The starting design was a 91-residue helical minibinder modelled against a bacterial DUF5069 domain-containing protein, with its third helix lying along the target and the first two helices touching on either side.

Target sequence: MAYPRSPRDQERDMYYFPRMTDKIRLHLKGELDEDYLEQFGNGFDGRCCAFLKVDHADVIAQVKAGKSDTEVLTWCFESGHSATEDDILMFNAFMSKRGWRDDTSDYIAEIKARNNISDRDDIQTFFDLIEADEERI

Starting binder sequence: DDDEDIAELREMLDEAEYLLRRLEAMAEEGRDDALLARLAERFRRAYARYQALMRGRPFGPDDEYPYWLAIIIRRFFKRIMRRFQELIAAQ

Structure prediction before any mutation:
């Protein structure tokens, strides 16, 4: 069973975007694990689409049309949010630190407790939870 | 209401943990058909309740937490189904 790409992978300096498109490609091939399908297009997928000001369904359509990640992201910038370098910097900082010293930090602690990993000090964010769950850390 | 839905996910996770614990105890202590039937009915209700909540319900863009609860619940459900199969096959 293949995991989707890391949320820390970047396209044009933007975190997460390659993971979102990889999940779409895996889904279109019938290879996306059921654990990812239930909330497909929500969570960080939804956050990514909200930042780009596009609908997840339209991103799927661009991938179906045979576009590369670069081409899909270019379409997002042209059709939705023409993000500046500073916009991307702020998006990256928020996404990669979500769960650390913010309004969701107690949720991170609960998830760790229920998975018996409270002793993992290297897991502080939702990105870290994903990396650990997918065995990259 | 998201807070109510999150609380419901927590209750379902607690129920799933309980069901698995009871089934694991039965595997060690011996099969009790009456108890097994009652646990199966509780599981059926929990499964149906989970599916009803999750059907077509997108959480918002910053709702990674409920997705994690849902993943954990489903992993418990898979383990519970495997335990039922093992207990039924053992007798």
């Amino acid at each position: 069973m293949a995991y989707p790409r890391s949320p820390r992978d970047q396209e044009r300096d933007m975190y997460y975007f390659p993971r979102m498109t990889d999940k779409i490609r895996l889904h279109l091939k019938g290879e996306l694990d059921e654990d990812y399908l239930e909330q497909f297009g929500n969570g960080f997928d939804g956050r990514c689409c909200a930042f780009l000001k596009v609908d997840h369904a339209d991103v799927i359509a661009q991938v179906k049309a045979g576009k590369s990640d670069t081409e899909v992201l270019t379409w997002c910038f042209e059709s939705g949010h023409s993000a500046t370098e500073d916009d991307i910097l702020m998006f990256n900082a928020f996404m990669s630190k979500r769960g650390w010293r913010d309004d969701t930090s107690d949720y991170i602690a609960e998830i760790k407790a229920r998975n018996n990993i409270s002793d993992r000090d290297d897991i502080q964010t939702f990105f870290d939870l994903i990396e650990a769950d997918e065995e990259r850390i | 209401d998201d807070d109510e839905d999150i609380a419901e996910l927590r209750e379902m996770l607690d129920e799933a943990e309980y069901l698995l614990r009871r089934l694991e105890a039965m595997a060690e202590e011996g099969r009790d058909d009456a108890l097994l039937a009652r646990l199966a009915e509780r599981f059926r209700r929990a499964y149906a309740r989970y599916q009803a909540l999750m059907r077509g319900r997108p959480f918002g863009p910053d709702d990674e937490y409920p997705y994690w609860l849902a993943i954990i619940i489903r992993r418990f459900f898979k383990r519970i189904m495997r335990r039922f199969q093992e207990l039924i096959a053992a007798q």

On helix 3, the binder's W68 rested against the target's I111, F126, L129 and I130, and its Y65 against Y107, E110 and I111. Further along, R74, R75 and K78 formed salt bridges with an acidic patch made of the target's E34, D35, E38 and D133. Helix 2 reached E38 through Y50, while helix 1 paired R10 with the target's E110, and D14 and E17 with its R114. Nothing was measured in a lab: every structure was computed, and every outcome was judged from the predicted interface. Each variant was compared with the parent sequence, the best design up to that point, and all swaps refer to binder residues.

The first variant combined E17->Q, Y50->N and K78->R and was predicted to bind far more weakly. The original residues had contacted the target's R114, E38 and D35, respectively. The variant could not be placed reliably on the target, and the loss could not be assigned to any one swap.

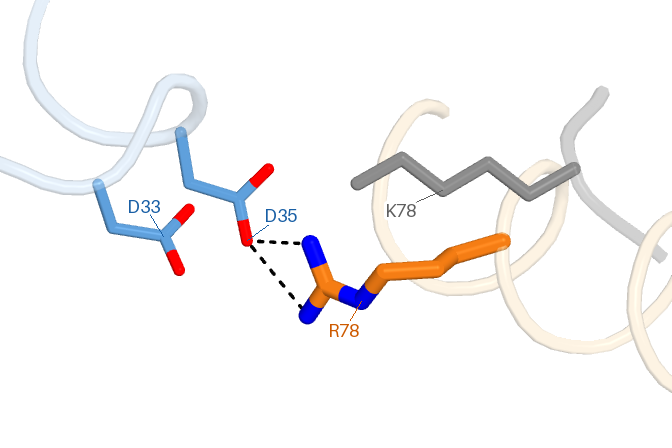
K78->R is shown near the target's D33 and D35, with the old side chain gray, the new one orange and target residues blue. Dashes in these pictures mark polar contacts in a single prediction; only those that persist from model to model count as bonds in the text.

Y50->N alone was predicted to diminish binding sharply. The tyrosine had both leaned against the target's E38 and hydrogen-bonded to it. No dependable pose emerged, but asparagine is plausibly too short to do either job from helix 2.

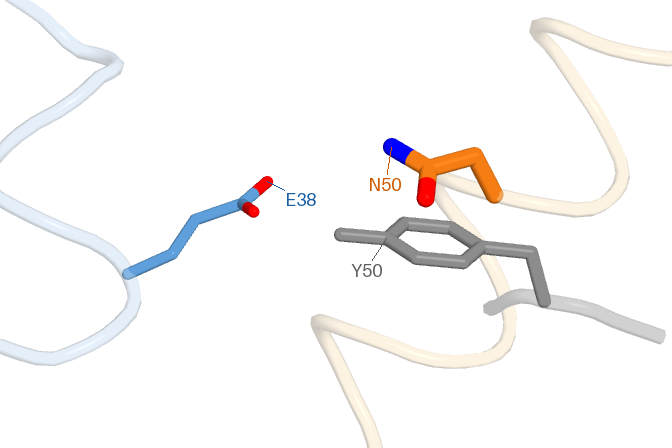
Y50->N is shown with the target's E38.

With only K78->R, the binder was predicted to bind more weakly. Arginine kept the positive charge that had paired with the target's D35, and the model was too uncertain to show why it fared worse in this parent.

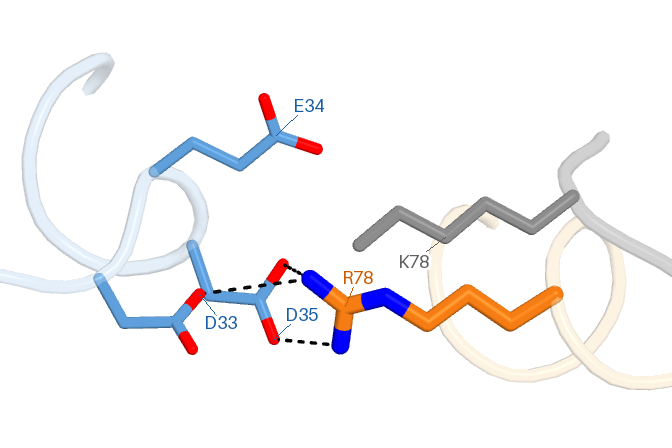
K78->R is shown with the target's D33, E34 and D35.

Together, E17->H, Y50->R and E64->R were predicted to diminish binding. They replaced an acidic partner of the target's R114, the ring beside E38, and a glutamate that had nestled against G43, F44 and F126 and hydrogen-bonded to the F44 backbone. Any of these could have mattered, and the pose was unresolved.

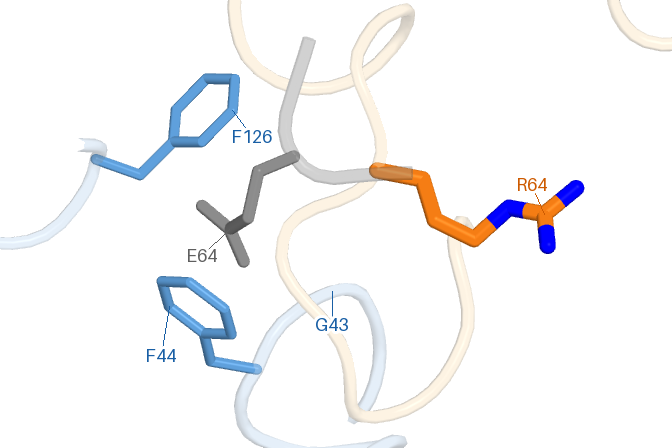
E64->R is shown near the target's G43, F44 and F126, with the variant laid onto the earlier design's pose.

A variant carrying R10->K, Y65->V and K78->R was predicted to bind much more weakly. R10 and Y65 had both engaged the target's E110, so altering them together may have loosened that side of the site. This model also lacked a trustworthy placement, and the three effects could not be separated.

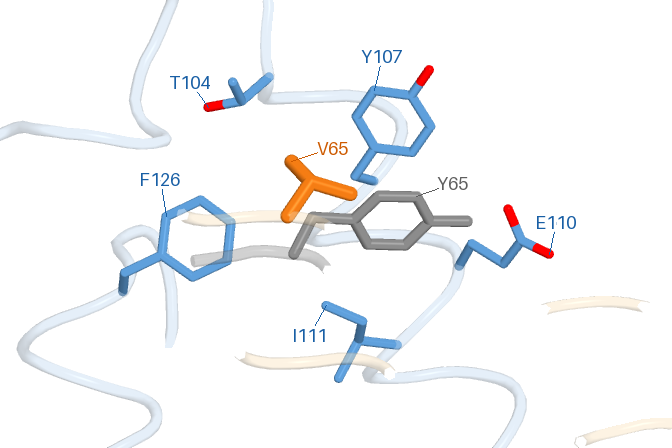
Y65->V is shown with the target's T104, Y107, E110, I111 and F126.

The combination of Q51->K, I71->Y and K78->R was predicted to bind more tightly. Q51 had made no consistent contact, whereas K51 formed salt bridges with the target's E34 and E38. I71 had only grazed D35, while Y71 lay against D133 and hydrogen-bonded to it. R78 kept the pairing with D35 and also reached D33 and M1.

The binder shifted as well: its R57 gained a backbone hydrogen bond to the target's Q39, its E64 left F44, and its D62 lost a salt bridge with R47. Fuller coverage of the acidic patch probably helped, though no single swap could be credited. Since K78->R had been unfavorable alone, its effect may depend on its neighbors or on the pose. This variant became the parent sequence.

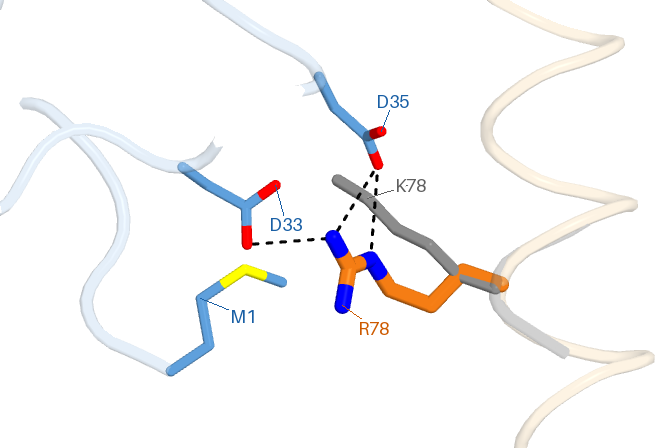
K78->R is shown with the target's M1, D33 and D35, with the old binder laid onto the new pose.

On that parent, D3->E, E17->Q and R74->A were predicted to diminish binding greatly. Position 3 made no lasting target contact before or after. Q17 traded the salt bridge with the target's R114 for hydrogen bonds. A74 still touched D35 but lost the arginine's hydrogen bond to the D35 backbone and its salt bridge with E38. New contacts elsewhere, including a restored pairing of the binder's D62 with R47, evidently did not compensate.

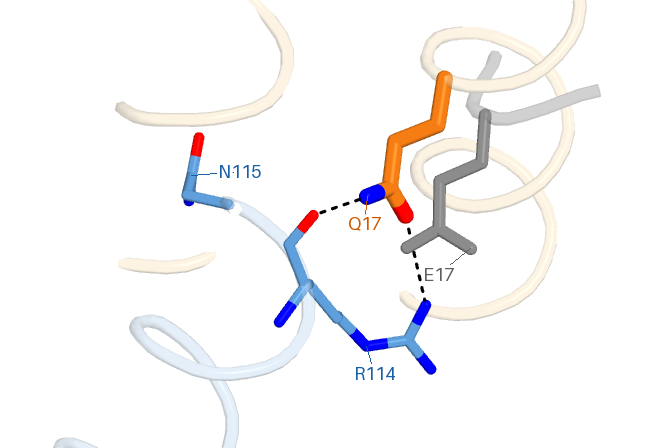
E17->Q is shown with the target's R114 and N115.

Taken by itself, E17->Q was predicted to weaken binding. Glutamine stayed against the target's R114 and hydrogen-bonded to both its side chain and its backbone. With shape nearly unchanged, the loss suggested that the negative charge was worth more than those neutral bonds.

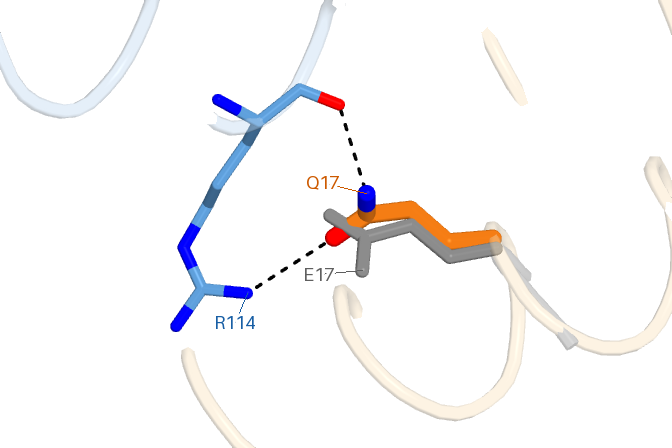
E17->Q is shown with the target's R114.

The single swap R74->A was predicted to make binding far weaker. The arginine had spanned the target's D35 and E38, and without it no reliable pose was found. Alanine offers neither reach nor charge, which probably left the acidic patch short of a key partner.

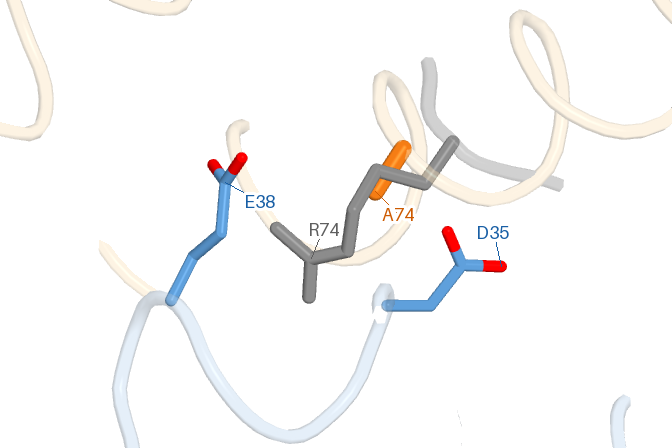
R74->A is shown with the target's D35 and E38.

Y65->V gave a variant predicted to bind more weakly. Valine touched the target's T104 and Y107 but lost the tyrosine's contact and hydrogen bond with E110. The binder shifted, bringing its W68 against I111 while its R57 lost the backbone bond to Q39. A small hydrophobic residue apparently could not replace a ring with a polar tip.

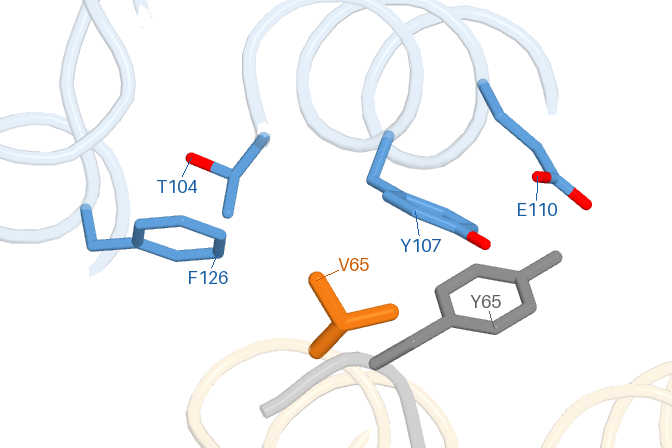
Y65->V is shown with the target's T104, Y107, E110 and F126.

Binding was also predicted to diminish with W68->M. Methionine kept the target's F126 and I130 and picked up L129, but lost F44. A slim, flexible chain probably filled this hydrophobic surface less well than the broad indole ring, even though the binder's E64 now touched F44.

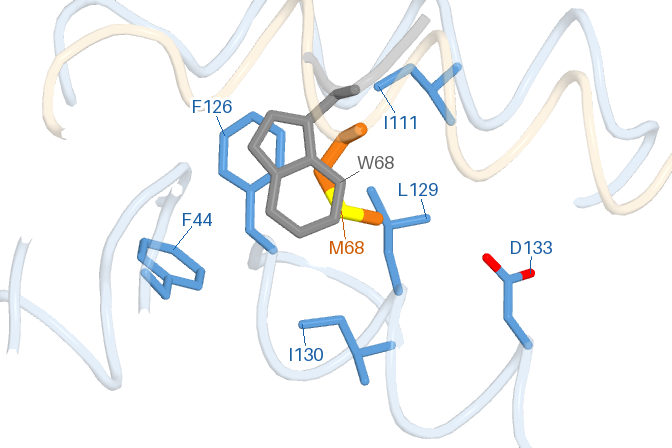
W68->M is shown with the target's F44, I111, F126, L129, I130 and D133.

R10->S was predicted to bind far more weakly. The arginine had formed a salt bridge with the target's E110 while sitting close to the like-charged R114. Serine removed both the attraction and the possible repulsion, and the binder no longer had a clear placement, suggesting that the attraction mattered more.

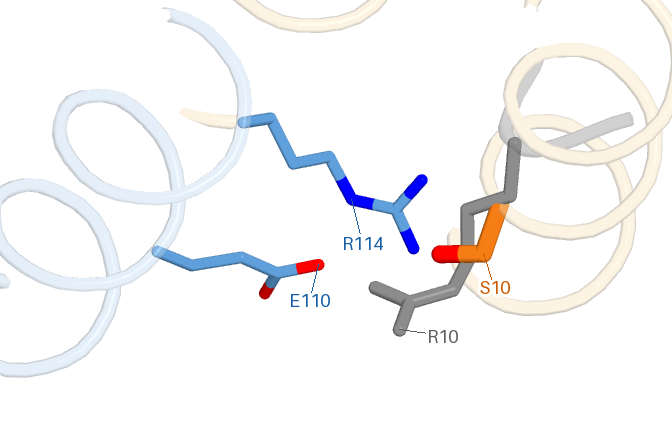
R10->S is shown with the target's E110 and R114.

For R10->N, the prediction was likewise much weaker binding, again without a dependable pose. Asparagine is larger than serine but still short and neutral, so both results pointed to a need for a long, positive side chain facing the target's E110.

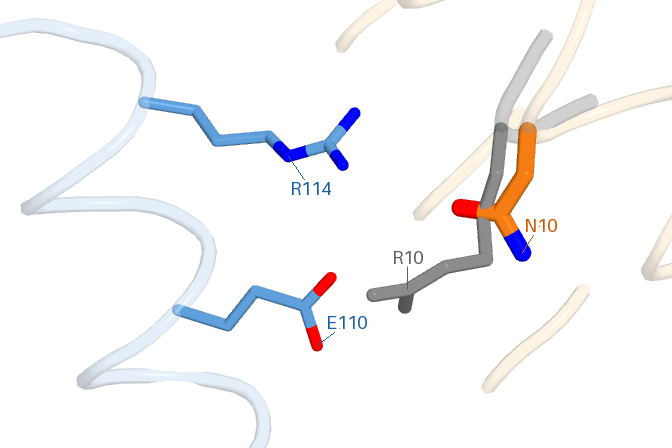
R10->N is shown with the target's E110 and R114.

D62->K, in the loop before helix 3, was predicted to boost binding. Neither residue held a steady contact with the target in this pose, so the contacts did not explain the gain. Reversing the charge may have improved long-range attraction to an acidic target or altered the loop. The swap was kept in the parent sequence.

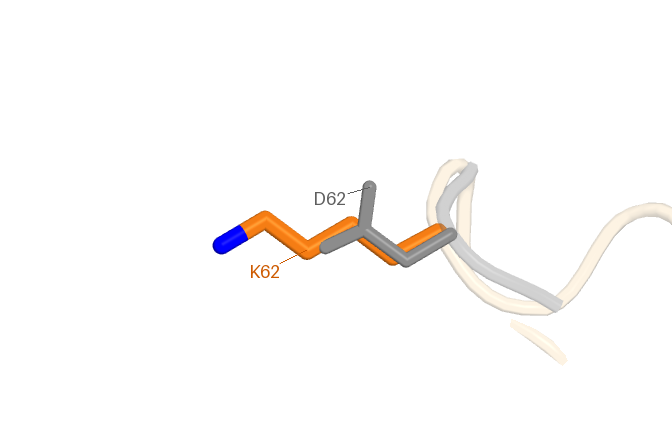
D62->K is shown, with no target residue close enough to be drawn.

In the same loop, F59->M was predicted to diminish binding. Both residues lay against the target's Q39 and made a backbone hydrogen bond with it. The contacts gave no explanation, although the rigid ring may have supported the loop better.

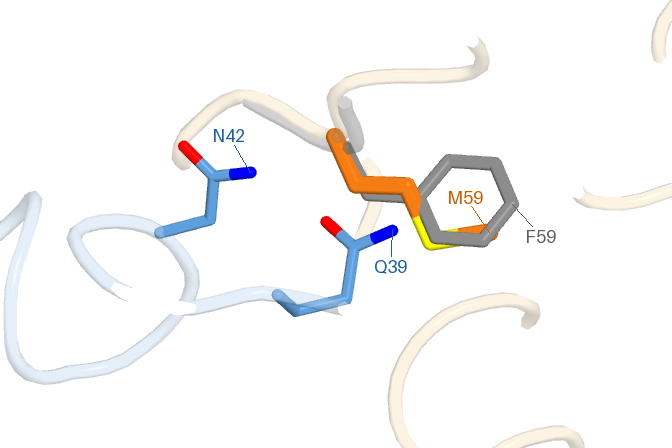
F59->M is shown with the target's Q39 and N42.

The variant with D3->E alone was predicted to bind much more weakly. The swap kept the charge, and neither residue consistently touched the target, so nothing at the interface accounted for so large a change.

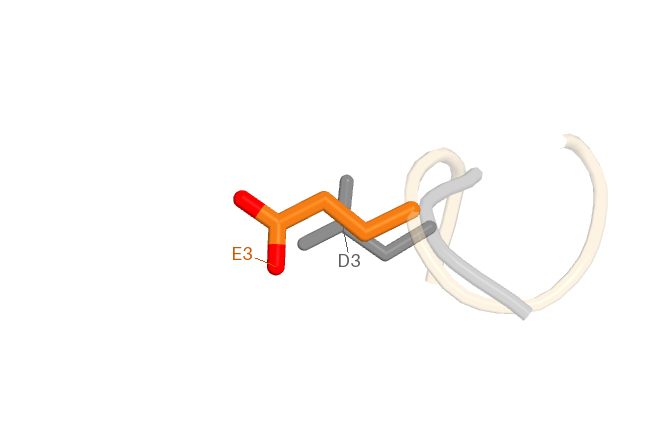
D3->E is shown, with no target residue near enough to be drawn.

K51->V was predicted to reduce binding sharply. The lysine's salt bridge with the target's E38 disappeared, and valine found no steady partner. The binder's R74 also lost its close contact with E38, and its R57 the bond to Q39. This suggested that K51 helped hold the arrangement around the acidic patch.

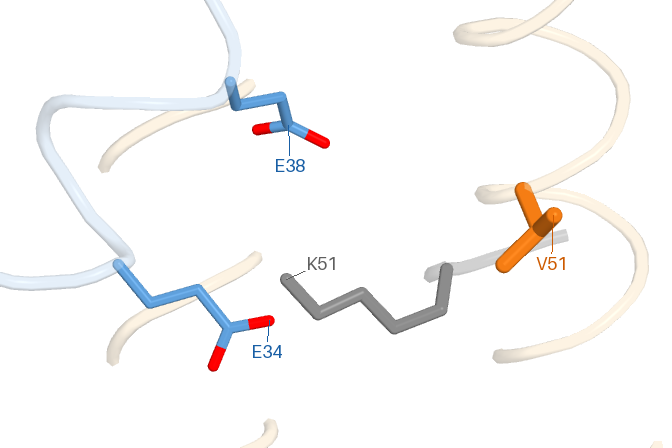
K51->V is shown with the target's E34 and E38.

With R78->Q, binding was predicted to be far weaker. Glutamine touched and hydrogen-bonded to the target's D35, but the salt bridges with D33 and D35 and the contact with M1 were gone. As at position 17, a neutral amide seemed a poor substitute for a charge.

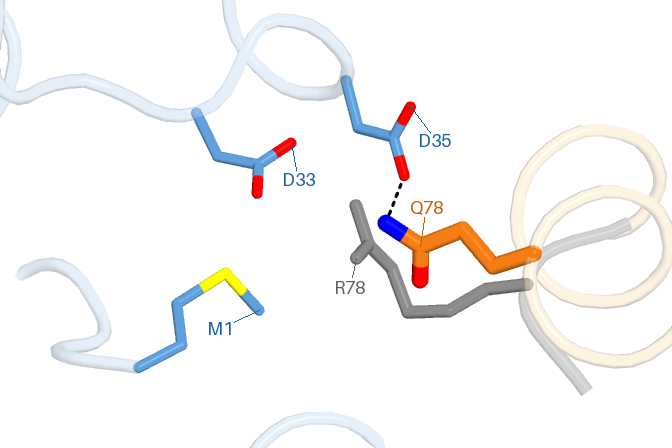
R78->Q is shown with the target's M1, D33 and D35.

I72->F was predicted to bind more tightly. Isoleucine had touched the target's I111, and phenylalanine kept that contact while extending to L129. The larger ring probably covered more of the hydrophobic surface next to the binder's W68. This swap was carried forward.

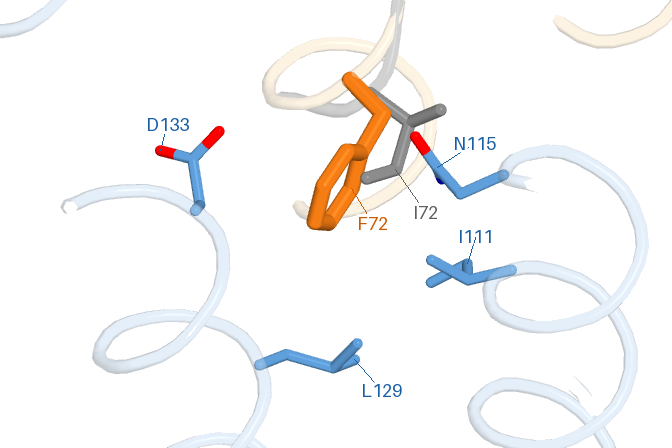
I72->F is shown with the target's I111, N115, L129 and D133.

The best design overall thus carried Q51->K, D62->K, I71->Y, I72->F and K78->R. It was predicted to bind far more tightly than the starting design, with a confidently modelled interface.

Final binder sequence: DDDEDIAELREMLDEAEYLLRRLEAMAEEGRDDALLARLAERFRRAYARYKALMRGRPFGPKDEYPYWLAYFIRRFFRRIMRRFQELIAAQ

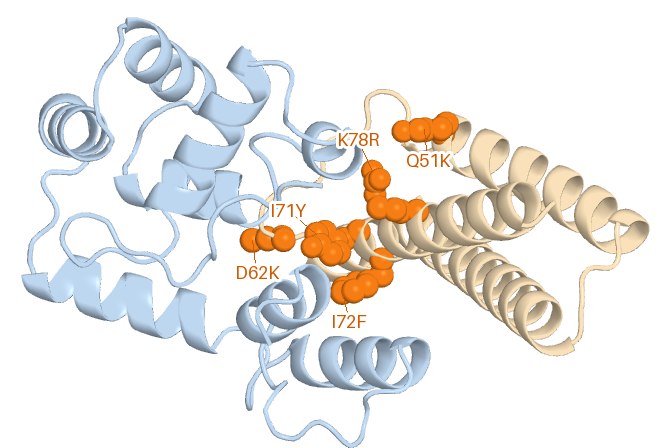
The whole final complex is shown with the target pale blue, the binder pale orange and the side chains that differ from the start as orange spheres.

Against this target, the predictions favored large aromatic residues on helix 3, flanked by complementary charges. The binder's W68 and F72 covered the target's F44, I111, F126, L129 and I130, while Y65 and Y50 each supplied a ring and a hydroxyl to a target glutamate, E110 and E38 respectively. Y71 did the same at D133, though it was never tested alone. The acidic patch from D33 to E38 favored long, positive side chains at binder positions 51, 74 and 78, with arginine at 78 appearing in a gain only alongside K51 and Y71. On helix 1, the preferred residues were arginine at 10 facing E110 and glutamate at 17 facing R114. K62, F59 and D3 were also preferred, for reasons the contacts did not reveal. The changes to avoid, according to these predictions, were shrinking the interface aromatics and replacing salt-bridging residues with neutral ones, even where hydrogen bonds remained.